Biochemist: The target is the uncharacterized protein Rv2561/Rv2562 from Mycobacterium tuberculosis: MAQLLESVIDAAKGMKLAKLEGDAAFFWAPGGNTSVLVCDRPPQMRQRFRTRREQIKKDHPCDCKSCEQRDNLSIKFVAHEGEVAEQKVKRNVELAGVDVILVHRMLKNEVPVSEYLFMTDVVAQCLDESVRKLATPLTHDFEGIGETSTHYIDLATSDMPPAVPDHSFFGLLWADVKFEWHALPYLLGFKKACAGFRSLGRGATEEPAEMG

The starting minibinder is: GKRAYLLLFTAYGPRTFMIEGDDDYRFEFSPNPEEDDFDVYVYKPDGTIFEYKVRHRVLIIVEIE

Structural biologist: All structures and changes in binding here are computed predictions, unconfirmed by measurement.

Biochemist: What happens with F17V, P31A and H56R?

Structural biologist: Binder Phe17 lies against target Glu83, Val84, Ala85 and Gly97, Pro31 has no stable partner, and His56 hydrogen-bonds to target Gly31, Glu81 and Glu83. The combination is predicted to be neutral, so the start remains the parent sequence. Arg56 forms salt bridges with both glutamates, while Val17 only grazes Ala85, so gains and losses may cancel.

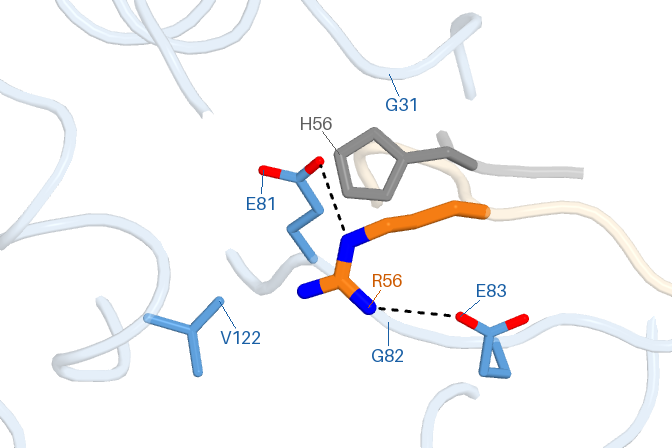
H56R is shown with the old side chain gray, the new one orange, and target residues including Glu81 and Glu83 blue. These views use one predicted model apiece and draw its polar contacts as dashes; the text counts only contacts that most of the models share.

Biochemist: How about F9Q, D23P and E65N?

Structural biologist: Of these, only Glu65 engages the target, at Ser74 and Lys76. This variant is predicted to bind more tightly and becomes the parent sequence. The binder shifts, Gln9 meets target Phe190, and Asn65 hydrogen-bonds to Lys76 while keeping its backbone bond to Ser74. Either new contact could help, but no swap is isolated.

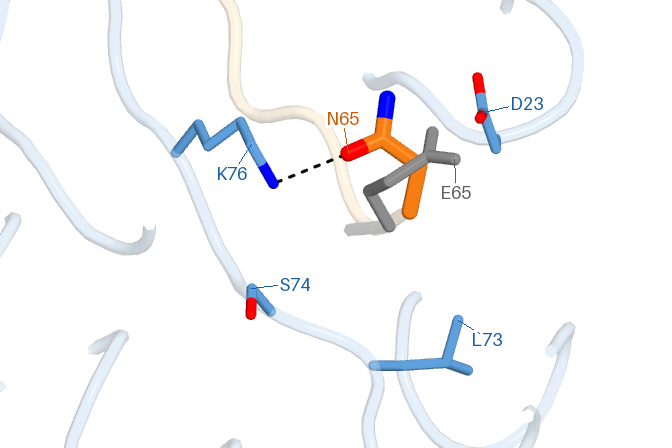
E65N is shown with target Ser74 and Lys76.

Biochemist: And S30R alone?

Structural biologist: Binder Ser30 brushes target Trp181. The swap is predicted to be neutral and is left behind. Arginine only skims target Phe190 and Glu207, suggesting a peripheral position.

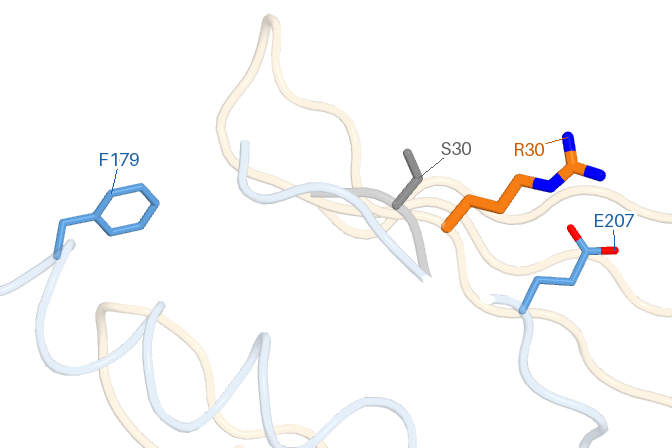
S30R appears with target Phe179 and Glu207.

Biochemist: What does L8G do?

Structural biologist: Binder Leu8 has no lasting target contact. The variant is predicted to bind more weakly, so leucine stays. Gly8 makes a backbone bond to target Thr205, but binder Arg15 loses target Glu83 and Asp99. Glycine may loosen the binder's first strand.

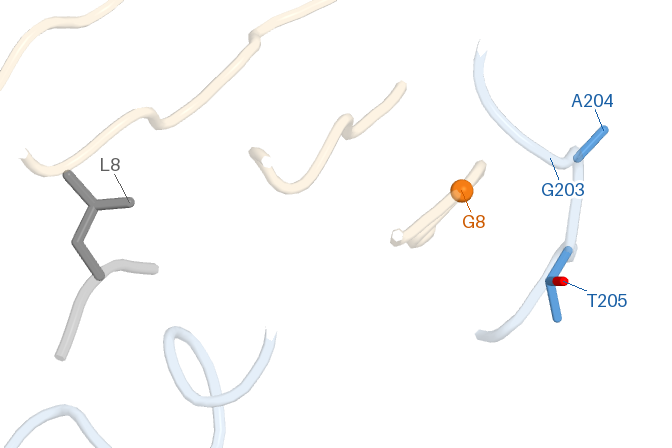
L8G is shown with target Gly203, Ala204 and Thr205, the old binder overlaid on the new pose.

Biochemist: What about R3Y, F27V and D37A?

Structural biologist: None of the old residues touches the target consistently. Together the swaps are predicted to be slightly beneficial, and all enter the parent sequence. Val27 rests against target Phe179, and binder Arg55 gains a salt bridge to target Glu86, although other contacts disappear. The small gain may reflect this repositioning.

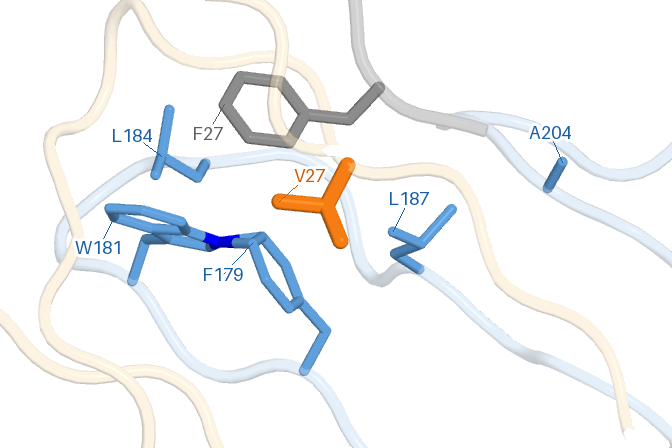
F27V appears with target residues including Phe179 and Trp181.

Biochemist: How does A4I fare?

Structural biologist: Binder Ala4 sits against target Phe179 and Trp181. With isoleucine, the binder is predicted to bind far more tightly, making this the parent sequence. Ile4 itself has no stable target contact. Instead, binder Tyr3 reaches target Val98, Met18 bonds to that valine's backbone, and Ile19 meets target Gly97. Isoleucine suits strands and may settle the binder into this arrangement.

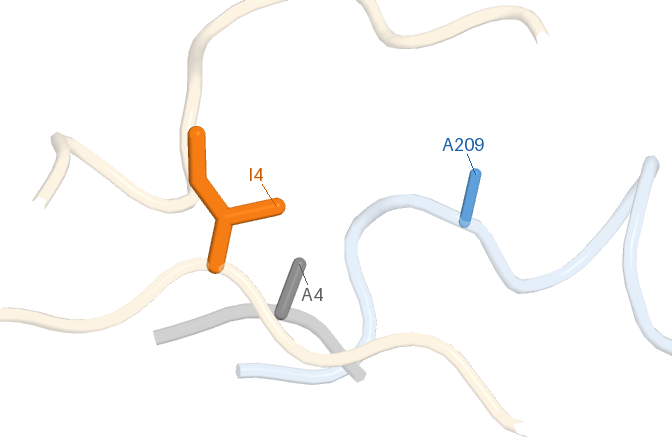
A4I is shown with target Ala209, the old binder overlaid on the new pose.

Biochemist: What comes of Q9E, V54Y and V58Y?

Structural biologist: Binder Gln9 now lacks a steady partner, Val54 touches target Ala85, and Val58 nestles among target Ala29, Thr34, Leu37 and Glu81. The set is predicted to be strongly deleterious and is dropped. Tyr58 extends to target Met15, Val38 and Ala79, Glu9 meets target Lys192, and binder Tyr3 leaves target Val98. The ring at 58 may be too bulky, though the other swaps could contribute.

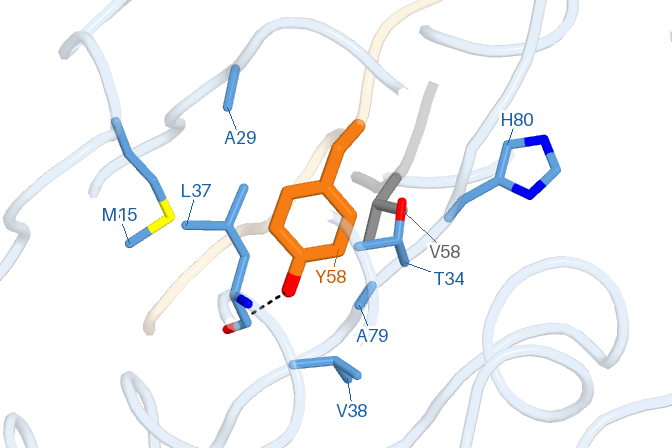
V58Y is drawn among target residues including Ala29, Thr34 and Leu37.

Biochemist: And I19L, P33E and R57K?

Structural biologist: Binder Ile19 touches target Gly97, Pro33 has no regular partner, and Arg57 lies along target Trp28 and Val84, pairing with Glu86. This variant is predicted to bind much more weakly, so the parent sequence stands. Lys57 preserves those contacts and Glu33 pairs with target Lys191, but binder Tyr3 and Met18 lose their links to target Val98, which may matter more.

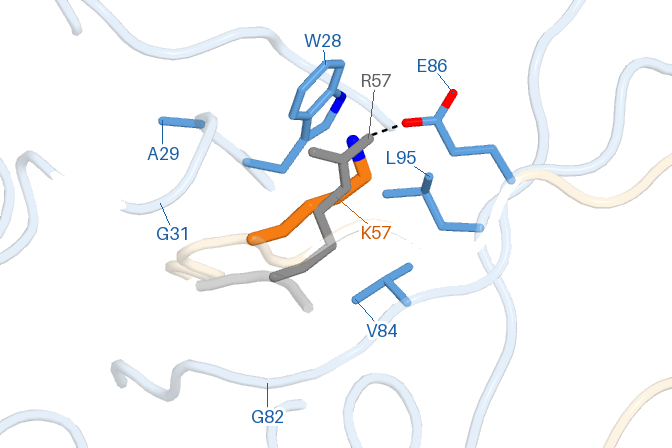
R57K appears with target Trp28, Val84 and Glu86.

Biochemist: What about F29R, N32L and E51S?

Structural biologist: Binder Phe29 and Asn32 have no steady partners, and Glu51 grazes target Gln87. These swaps are predicted to be highly deleterious and are discarded. Arg29 hydrogen-bonds to the target backbone at Arg202 and Gly203, while binder Met18 loses its bond to target Val98. The new contacts seem a poor trade.

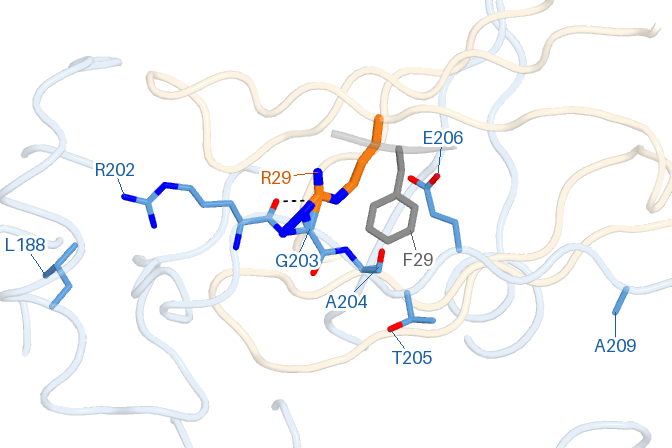
F29R is shown with target Arg202, Gly203 and Glu206.

Biochemist: How do R55H, R57Y and V62D compare?

Structural biologist: Both binder arginines pair with target Glu86, and Val62 sits among target Val8, Ala25, Phe27, Met45, Ile75 and Phe77. The variant is predicted to bind far more weakly and is not kept. Its placement is too uncertain to describe contacts. Burying a charge in that hydrophobic pocket and removing the arginines are both plausible causes.

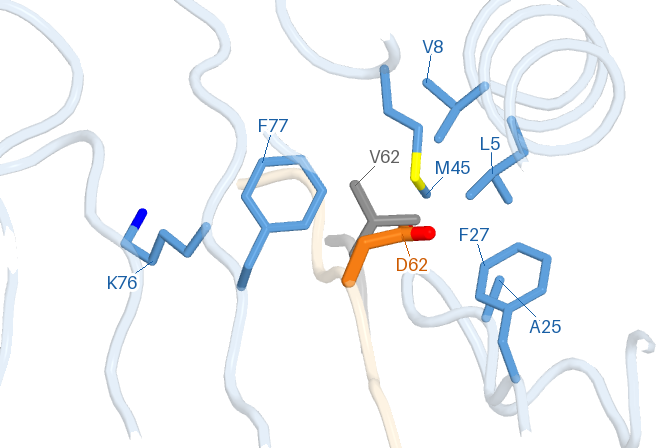
V62D is drawn with target Val8, Phe27, Met45 and Phe77.

Biochemist: What happens with Y3H, F29I and H56R?

Structural biologist: Binder Tyr3 touches target Val98, Phe29 has no stable contact, and His56 hydrogen-bonds to target Glu81 and Glu83. The trio is predicted to be strongly deleterious, leaving the parent sequence unchanged. Arg56 forms its salt bridges and Ile29 meets target Gly203 and Ala204, but His3 lets go of Val98. Losing that patch may outweigh the charge pairing.

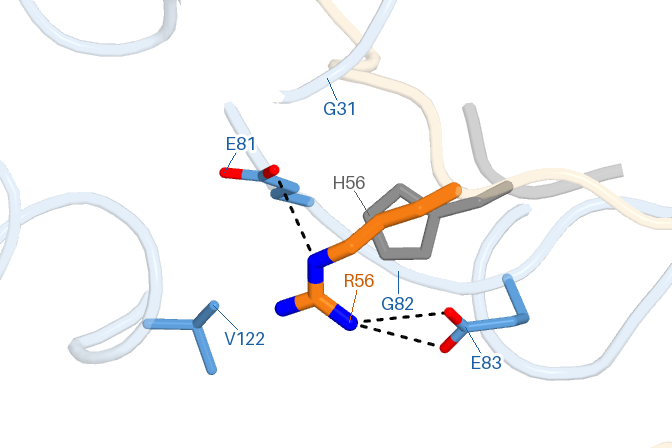
H56R appears with target Gly31, Glu81 and Glu83.

Biochemist: And H56R with M18L and F38Y?

Structural biologist: His56 holds the same glutamates, binder Met18 bonds to target Val98, and Phe38 lacks a steady partner. This combination is predicted to bind much more weakly and is set aside. Arg56 again pairs with the glutamates, but Leu18 moves to target Met211 and Tyr38 meets target Trp181. Since H56R also appears in a neutral variant, arginine cannot be singled out.

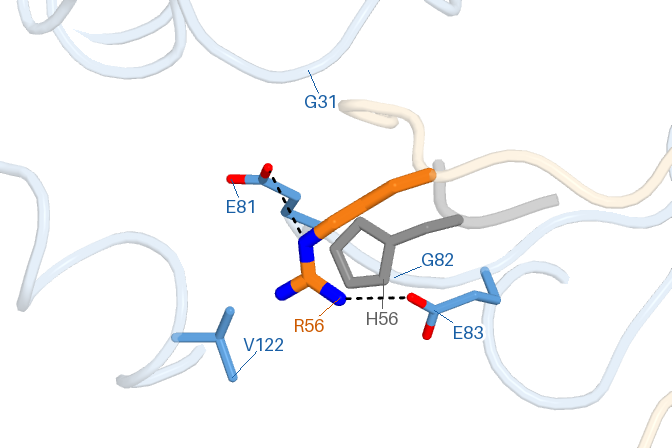
H56R is drawn with target Glu81, Gly82 and Glu83.

Biochemist: What do I4T, V58P and E63Q give?

Structural biologist: Binder Ile4 has no direct partner, Val58 bonds to target Ala29, and Glu63 touches target Ala24 and Leu107, near the like-charged Asp23. The swaps are predicted to be highly deleterious, and none is retained. Gln63 hydrogen-bonds to Asp23, while Pro58 keeps an Ala29 bond but loses target Thr34 and Glu81. Proline may distort the strand, or Thr4 may undo isoleucine's indirect benefit.

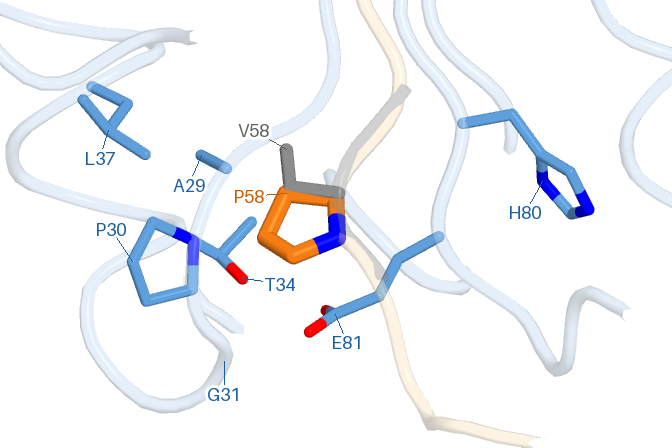
V58P appears with target Ala29, Pro30, Gly31 and Leu37.

Biochemist: How about A37S?

Structural biologist: Binder Ala37 makes no consistent target contact. The serine variant is predicted to bind far more weakly, so alanine stays. Ser37 brushes target Leu200 and Gly201, and the shifted binder loses contacts with target Glu83, Ala85 and Val98. Serine's own contacts do not explain so large an effect.

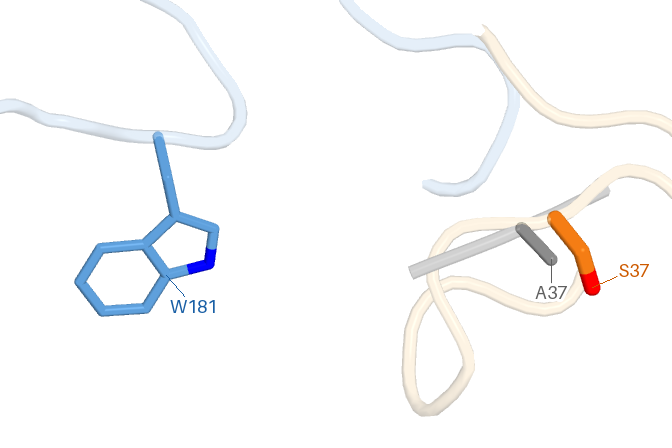
A37S is shown with target Trp181.

Biochemist: Which design is best overall?

Structural biologist: The one carrying R3Y, A4I, F9Q, D23P, F27V, D37A and E65N, which is predicted to bind far more tightly than the start: GKYIYLLLQTAYGPRTFMIEGDPDYRVEFSPNPEEDAFDVYVYKPDGTIFEYKVRHRVLIIVEIN

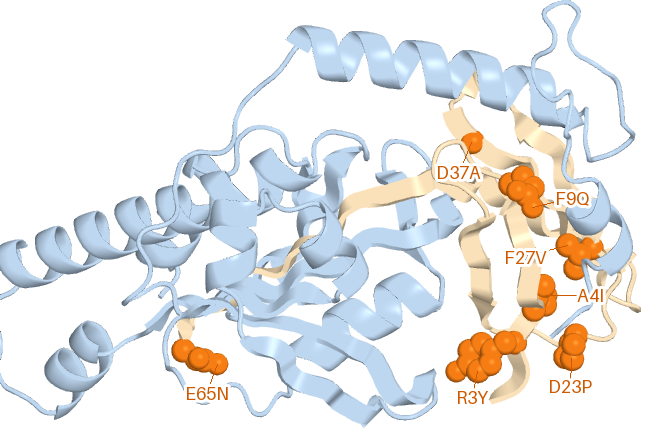
The final complex shows the target pale blue, the binder pale orange, and side chains differing from the start as orange spheres.

Biochemist: What does this target want from a binder?

Structural biologist: The predictions favor a long binder strand, positions 53 to 65, hydrogen-bonded to the target's backbone. Its aliphatic Val58, Leu59, Ile60, Ile61, Val62 and Ile64 cover largely hydrophobic surfaces. Positive Arg55 and Arg57 pair with target Glu86, polar His56 bonds to target Glu81 and Glu83, and Asn65 to target Lys76.

They also favor a second patch, where the binder's aromatic Tyr3 and Phe17 and hydrophobic Met18 and Ile19 cover target Glu83, Ala85, Gly97 and Val98. Binder Ile4, Leu8 and Ala37 appear to help indirectly.

Single swaps argue against glycine at binder position 8 and serine at 37. Combined swaps, less conclusively, argue against a charge at 62 and tyrosine or proline at 58. The predictions also disfavor trading the target's Val98 patch for contacts near its C-terminus.